# Substitutions in a nanobody directed at a DUF2190 family protein

The target is a DUF2190 family protein from Rhodospirillales.

Target sequence: MALTNDRDTVERRAPTIRDFGLAGGAVIHAGALAVLKDGWVRPGFTGTGLVAAGRAESRVDNSGGADGDRRVKVKAGTFRFDSATAPAADAITAADIGKVAYIVDDHTVARTDGAGTRSPAGLIWDVDASGVWVRIG

Starting nanobody, numbered sequentially along the chain: EVQLVESGGGLVQPGGSLRLSCTASGMTSDDFVMGWYRQAPGNQRELAATIMEGRPPNYADSVKGRFTISRDKNTVYLQMNSLKPEDTAVYYCHLFYLQPGYGWQEYWGQGTQVTVSS

Co-folded model of the target and the binder:
């Protein structure tokens, strides 16, 4: 039955920042490329099955904890990371704008998937002298 | 669910032309990029062309001037002219989709064989 009056349809606040449980044993630094694996956030690394979540907004130390004992805020957006420099095939240039950037570690992205060993970080949005701008989320 | 349906491959003589097409479905947003990759036997898969709305297409050096990528909504086309034996490969449609609730996801077609030989 269609509405017959106005409805107060509640909006969830726009979710550019999400709060995630940090994997047990992990330390994540402010500014790190944050990834989700098995429901927990980790600093970015070379691996399959990772989902890029964004930029970690603070340093959080869970080195002595279990999965989820500490939480970290992660911001979705377009952020600058470093390009891989070796091998040359992994280096990202302005010619790669519009291609997929792949996760190497918590601050580095590459042009290739490393023969199937890497997960996507996001879309290469821009490249300039300061680095690679990656749209995450 | 996201699906990619490819068509257009085949056998062609050197200097000939083929047109590949790929239609993507199952997306709930327009936040996606489409392209074509290719893989010759014994080689790694490599980008042939990609297209993002609002920006010039991106081409591998080996195909510039001979291949043209275009997109009409959810369908991407690769017009391949002046084909050479070294263009022989399996061509894969690629979709890079910012899936609501899941982040960026890659989707690949099953591949279509292009063979250039006399």
């Amino acid at each position: 039955m269609a509405l017959t009056n106005d409805r107060d349809t509640v909006e969830r606040r726009a979710p550019t920042i999400r709060d995630f449980g940090l994997a047990g044993g992990a330390v994540i630094h402010a500014g790190a490329l944050a990834v989700l694996k098995d429901g927990w956030v980790r600093p970015g690394f070379t691996g399959t099955g990772l989902v890029a979540a964004g930029r970690a907004e603070s340093r959080v130390d869970n080195s002595g904890g279990a999965d989820g004992d500490r939480r970290v805020k992660v911001k979705a957006g377009t952020f600058r990371f470093d390009s891989a420099t070796a091998p040359a095939a992994d280096a990202i240039t302005a010619a790669d704008i519009g291609k997929v950037a792949y996760i190497v570690d918590d601050h580095t992205v590459a042009r290739t998937d490393g023969a199937g060993t890497r997960s996507p970080a996001g879309l290469i949005w821009d490249v300039d002298a300061s680095g690679v701008w990656v749209r995450i989320g | 669910e996201v699906q990619l349906v490819e068509s257009g491959g085949g056998l062609v003589q050197p200097g000939g032309s083929l047109r590949l097409s790929c239609t993507a479905s199952g997306m709930t947003s327009d936040d996606f990029v489409m392209g074509w990759y290719r893989q010759a036997p014994g080689n790694q898969r490599e980008l042939a062309a990609t297209i993002m709305e609002g920006r010039p297409p991106n081409y591998a050096d080996s195909v510039k001037g001979r291949f043209t990528i275009s997109r009409d909504k959810n369908t991407v086309y690769l017009q391949m002219n002046s084909l050479k034996p070294e263009d022989t490969a399996v061509y894969y449609c690629h979709l890079f989709y910012l899936q609501p609730g899941y982040g960026w996801q890659e989707y690949w077609g099953q591949g279509t064989q292009v063979t250039v030989s006399s």

The structures and binding effects described here, however plausible, are computed predictions and have not been measured.

## CDR2, CDR3 and the surface around target L123

The first mutant combines R55T with W104V, and its predicted affinity trails that of the parent, the best design so far and here the starting nanobody. In the parent, R55 of CDR2 rests against target I97 and hydrogen-bonds to the backbone of target W125. W104 of CDR3 covers target G122, L123 and I136 and bonds to the backbone of target R135. Short, branched side chains probably cannot span these distances, but the mutant has no reliable placement, and the effects cannot be separated.

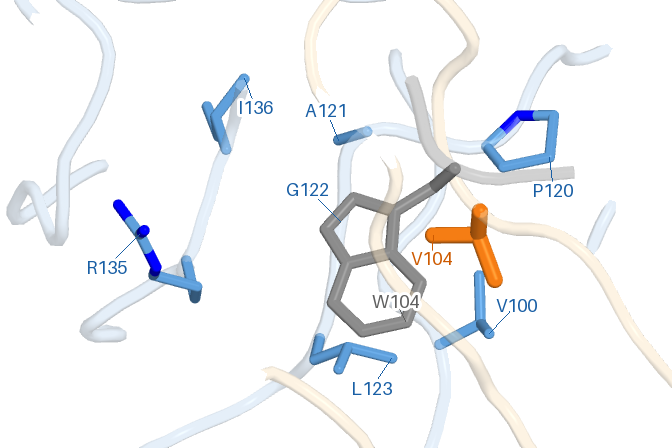
W104V near target G122, L123, R135 and I136, with the old side chain in gray, the new in orange and target residues in blue. Dashes in these pictures mark polar contacts in a single prediction; the text goes by what most predictions agree on, which may be fewer bonds.

For the mutant carrying F96L and L98W, we would expect weaker binding than the parent's. Binder F96 lies across target V100, P120, G122 and L123, while binder L98 meets the target's terminal G137. One CDR3 side chain shrinks as the other grows, and without a dependable model of the complex, either could be responsible.

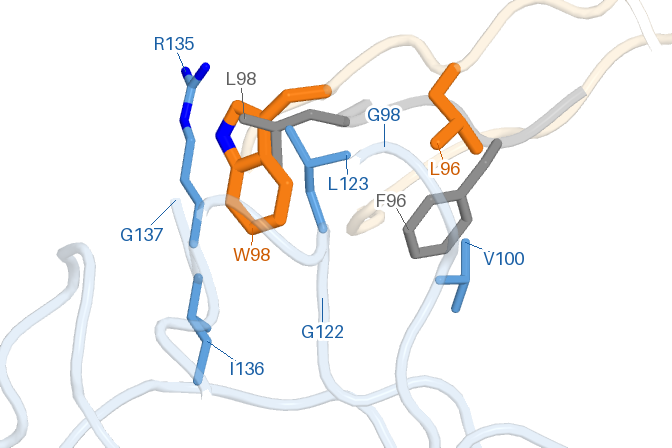
F96L and L98W with target V100, G122, L123, R135 and G137.

With M52L, predicted binding stays about where it is, and the parent is retained. This CDR2 methionine contacts target L123; leucine keeps that contact and also reaches target W125. The similarly sized hydrophobic side chains appear interchangeable here, and the added contact brings no evident benefit.

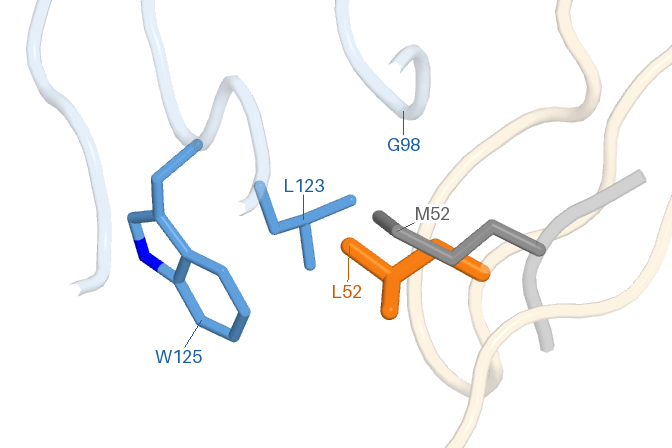
M52L with target G98, L123 and W125.

The computed affinity conferred by N58M and E106G falls below the parent's. Binder N58 hydrogen-bonds to the backbone of target A95, and binder E106 bonds to target Y102 while lying against it and target P120. Methionine lacks the amide and glycine has no side chain, so lost polar contacts are a reasonable explanation, although the mutant's position on the target is uncertain.

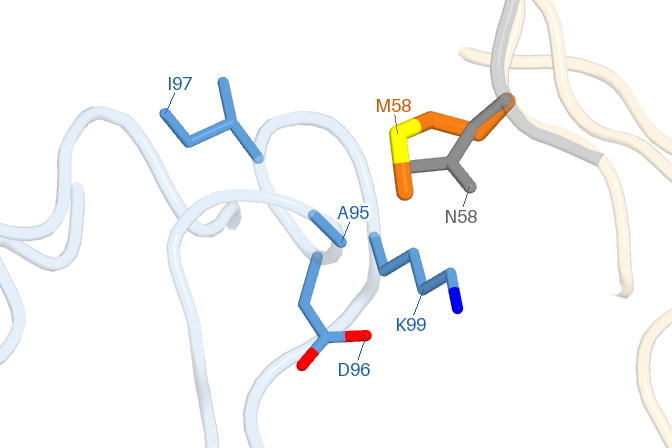
N58M superimposed on the parent's pose, with target A95, D96, I97 and K99.

For the W104F mutant, binding is expected to be weaker than the parent's, and no convincing complex emerges. Phenylalanine remains aromatic but offers less surface to target G122, L123 and I136, and it has no indole NH to donate to the backbone of target R135. This single substitution suggests that aromatic character alone is insufficient.

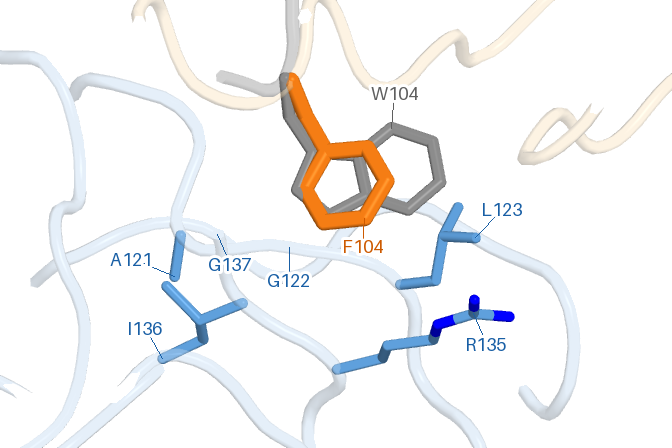
W104F with target G122, L123, R135 and I136.

When R55K is paired with L98K, modelled binding goes down. Lysine preserves the charge at binder position 55 but may not reproduce arginine's bond to the backbone of target W125. At position 98, it puts a charge where leucine meets target G137. The binding geometry is unresolved, so neither explanation can be singled out, and the starting nanobody remains the parent.

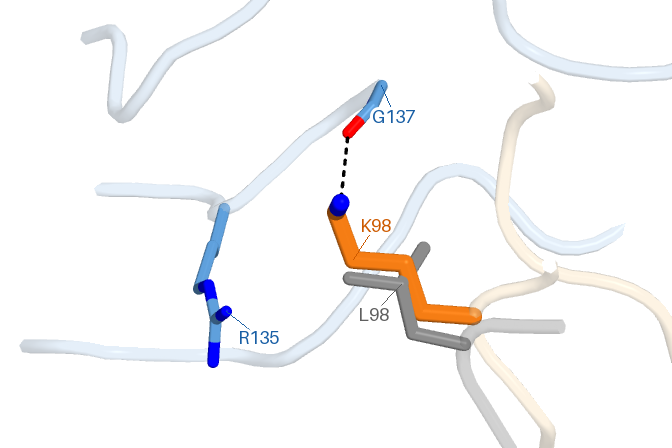
L98K with target R135 and G137.

## The flanks of CDR3 and the edge of CDR2

The predicted affinity conferred by Y97E and E106Q exceeds the parent's, and this mutant becomes the new parent. Neither tyrosine nor glutamate at binder position 97 makes a lasting contact with the target. Binder Q106 keeps the hydrogen bond to target Y102 and the contact with target P120, but no longer packs against that tyrosine. Binder R55 also loses its contact with target I97. A neutral amide may suit this largely nonpolar patch better than a carboxylate, though the contacts do not explain the gain or assign it to either substitution.

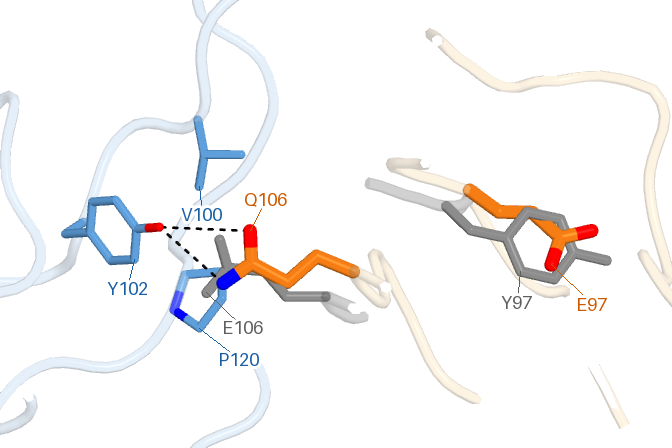
E106Q and Y97E with target V100, Y102 and P120.

For the mutant with N58V and Q106G, we would expect far weaker binding than the parent's. In this parent, binder N58 bonds to the backbone of target A95 and I97, which a valine side chain cannot do. Glycine removes the amide that engages target Y102. The complex cannot be modelled reliably, but the result echoes N58M with E106G, suggesting that at least one of these polar side chains matters.

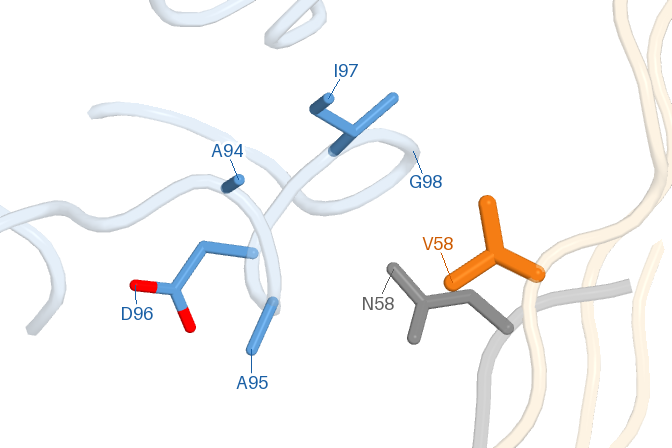
N58V with the target segment from A94 to G98.

With G103P, predicted binding drops sharply. Binder G103 only grazes target V51, so the direct contact hardly accounts for the loss, and the mutant finds no well-defined position. Glycine may permit a backbone conformation that seats neighbouring W104 and that other residues adopt poorly.

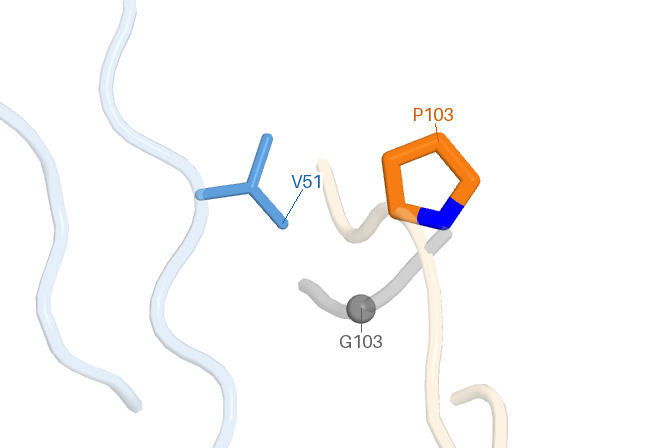
G103P with target V51.

The computed affinity conferred by F96S far exceeds the parent's, and the substitution is carried forward. The phenylalanine ring spreads over target V100, P120, G122 and L123, whereas serine merely brushes V100 and L123. New interactions appear elsewhere: binder T50 bonds to the backbone of target I97, binder R55 forms a salt bridge with target D126, and binder Q106 settles against target V100. Removing bulk plausibly lets the surrounding surfaces fit together better. An extensively contacting side chain is therefore not necessarily a helpful one.

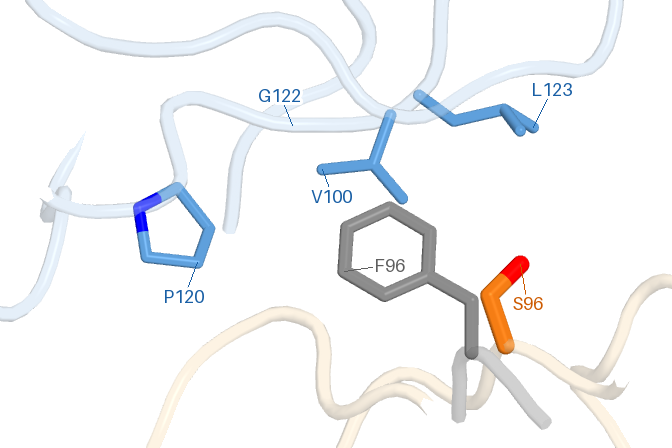
F96S with target V100, P120, G122 and L123.

## The loop tips near target V51 and W125

For the binder substitution Y102S, binding is expected to be much weaker than the parent's. This CDR3 tyrosine makes only a glancing contact with target V51, too little to explain the result, and the serine mutant has no trustworthy placement. A larger side chain may help to support the loop.

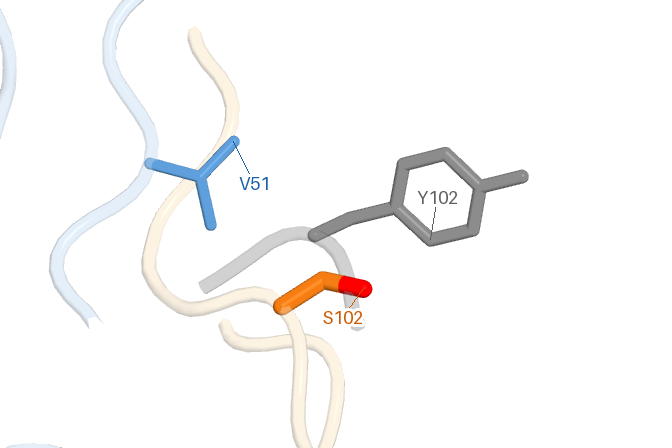
Binder Y102S with target V51.

With G103T, modelled binding falls steeply and the bound arrangement becomes uncertain. The glycine again lies only at the fringe of target V51. Since threonine and proline both restrict the backbone and both fare poorly, the likeliest inference is that the loop needs glycine's conformational freedom or small size.

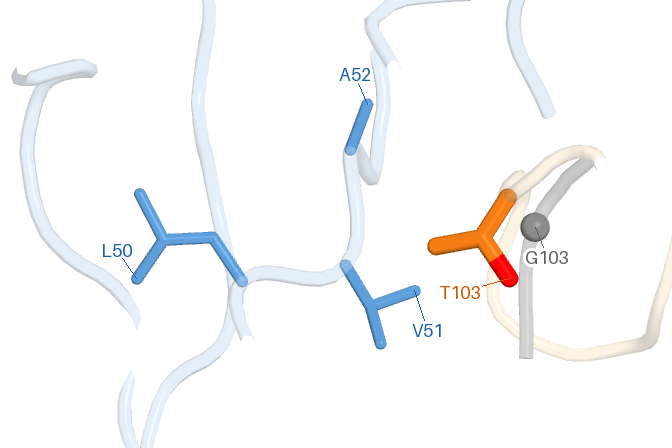
G103T overlaid on the parent's pose, with target L50, V51 and A52.

The predicted affinity conferred by the binder substitutions E97G and Y102R lags far behind the parent's. Binder E97 has no persistent target partner, and binder Y102 scarcely reaches target V51, so the contacts offer little explanation. Glycine might loosen the base of CDR3, but the mutant yields no reliable complex and that substitution is not tested alone.

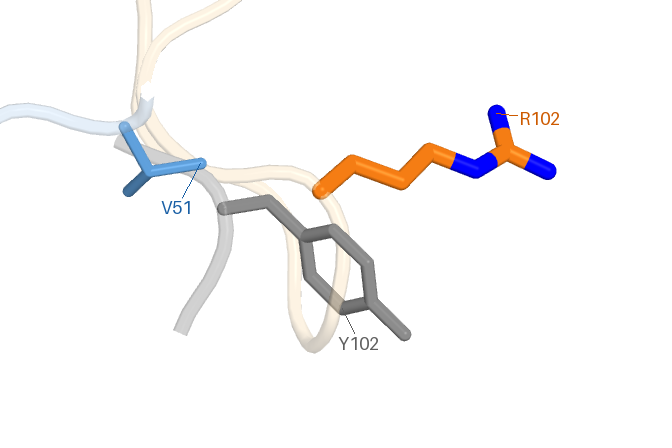
Binder Y102R superimposed on the parent's pose, with target V51.

For the mutant combining E53V and W104L, we would expect far weaker binding than the parent's. Binder position 53 skims target W125 both before and after. Binder L104 still covers target G122 and L123 and adds V100 and P120, but gives up tryptophan's packing and backbone hydrogen bond with target R135. Binder L98 shifts from target G137 to L123 and R135, while binder M52 leaves target L123. The new nonpolar contacts apparently fail to replace the indole's, although E53V may share the responsibility.

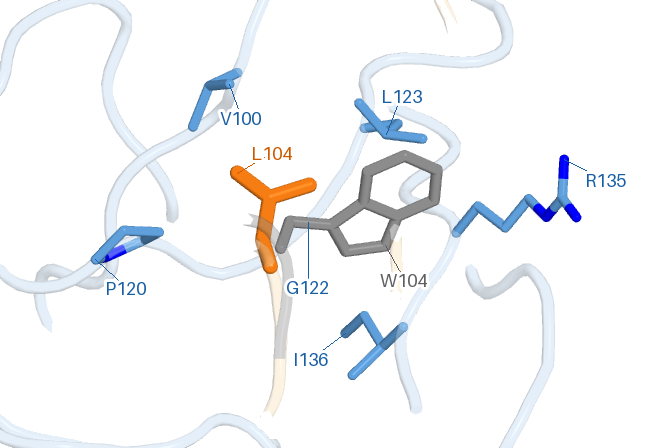
W104L with target V100, P120, G122, L123 and R135.

With G101D and Y102R in the binder, predicted binding rises markedly, and the mutant becomes the parent. Both positions remain in marginal contact with target V51, and the differences lie elsewhere. Binder V33 gains target G98, framework Y37 gains target K99, and framework L47 moves from target K99 to A95. Binder T50 loses its bond to target I97, and binder M52 its contact with target L123. The altered loop may thus reseat the nanobody. Because Y102R also occurs in the unfavourable pairing with E97G, arginine cannot be credited alone.

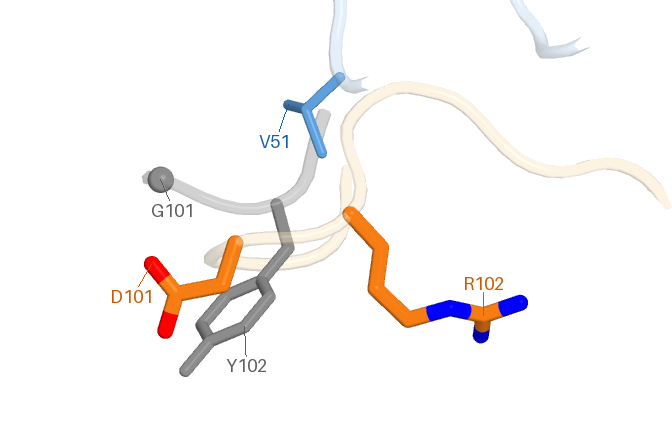
Binder G101D and Y102R with target V51.

The computed affinity conferred by E53Q falls far short of the parent's. Binder E53 touches target W125 only lightly, and glutamine has no stable target contact. Its CDR2 neighbours also withdraw: M52 and R55 lose target I97, and R55 loses its bond to the backbone of target W125. The negative charge may help to organise this loop, perhaps by orienting R55, which would also fit the result for the mutant containing E53V.

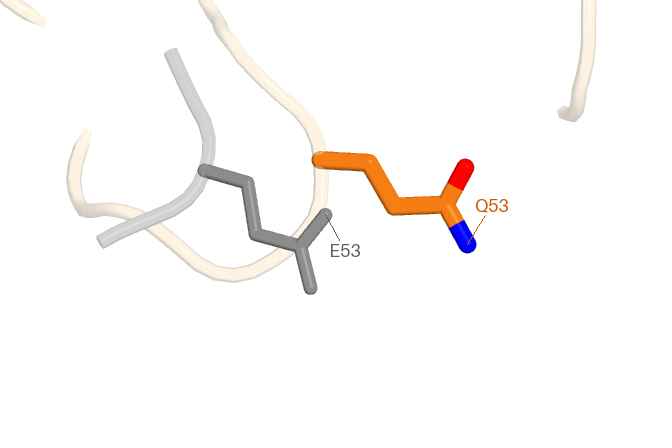
E53Q with the parent overlaid on the mutant's pose and no target residue near enough to be drawn.

For the W104D mutant, binding is expected to be far weaker than the parent's, and no credible complex is obtained. Tryptophan lies over target G122, L123 and R135 and donates a hydrogen bond to the R135 backbone. Aspartate's short, charged side chain cannot donate that bond and is probably costly to bury against a nonpolar surface.

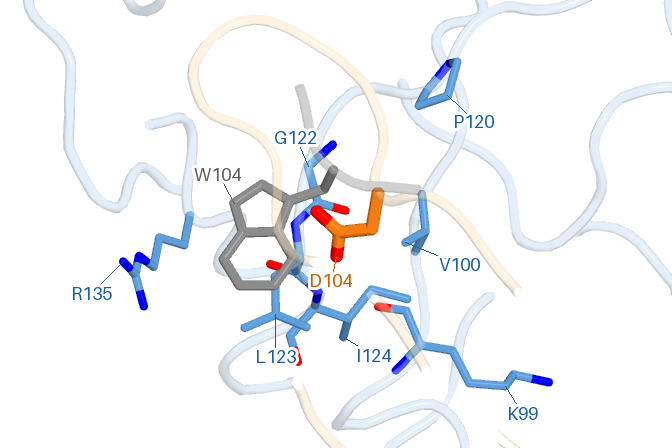
W104D overlaid on the parent's pose, with target V100, P120, G122, L123 and R135.

## The interface as a whole

The best design carries F96S, Y97E, G101D, Y102R and E106Q. It is predicted to bind far better than the starting nanobody, through a confidently modelled interface.

Final sequence: EVQLVESGGGLVQPGGSLRLSCTASGMTSDDFVMGWYRQAPGNQRELAATIMEGRPPNYADSVKGRFTISRDKNTVYLQMNSLKPEDTAVYYCHLSELQPDRGWQQYWGQGTQVTVSS

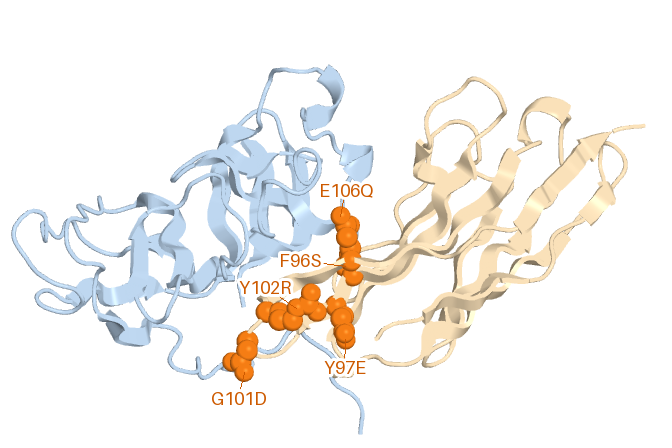
The whole final complex, with the target in pale blue, the binder in pale orange and side chains that differ from the start as orange spheres.

The predictions favour tryptophan at binder position 104, where it covers target G122 and L123 and bonds to the R135 backbone; every mutant replacing it fares worse. They favour a small side chain at position 96, where serine in the final model bonds to the backbone of target G98. Polar side chains appear suited to positions 58 and 106, although these are changed only in pairs of substitutions: N58 now bonds to the backbone of target A94, and Q106 to target Y102 and the V100 backbone. In CDR2, the favoured arrangement keeps acidic E53 near R55, which engages target I97, W125 and D126, with a hydrophobic residue at position 52.

Binder L98 retains its contact with target G137. Other contacts are modelled but untested: binder D31 forms a salt bridge with target R135, V33 meets target G98 and L123, L47 meets target A95, and Y37, H94 and W108 surround target K99.

Residues with little direct contact also matter, and the predictions favour keeping binder E97, the D101 and R102 pair, and G103. They argue against restoring the ring at position 96, neutralising E53, constraining G103, replacing W104, or removing the polar side chains at positions 58 and 106 together.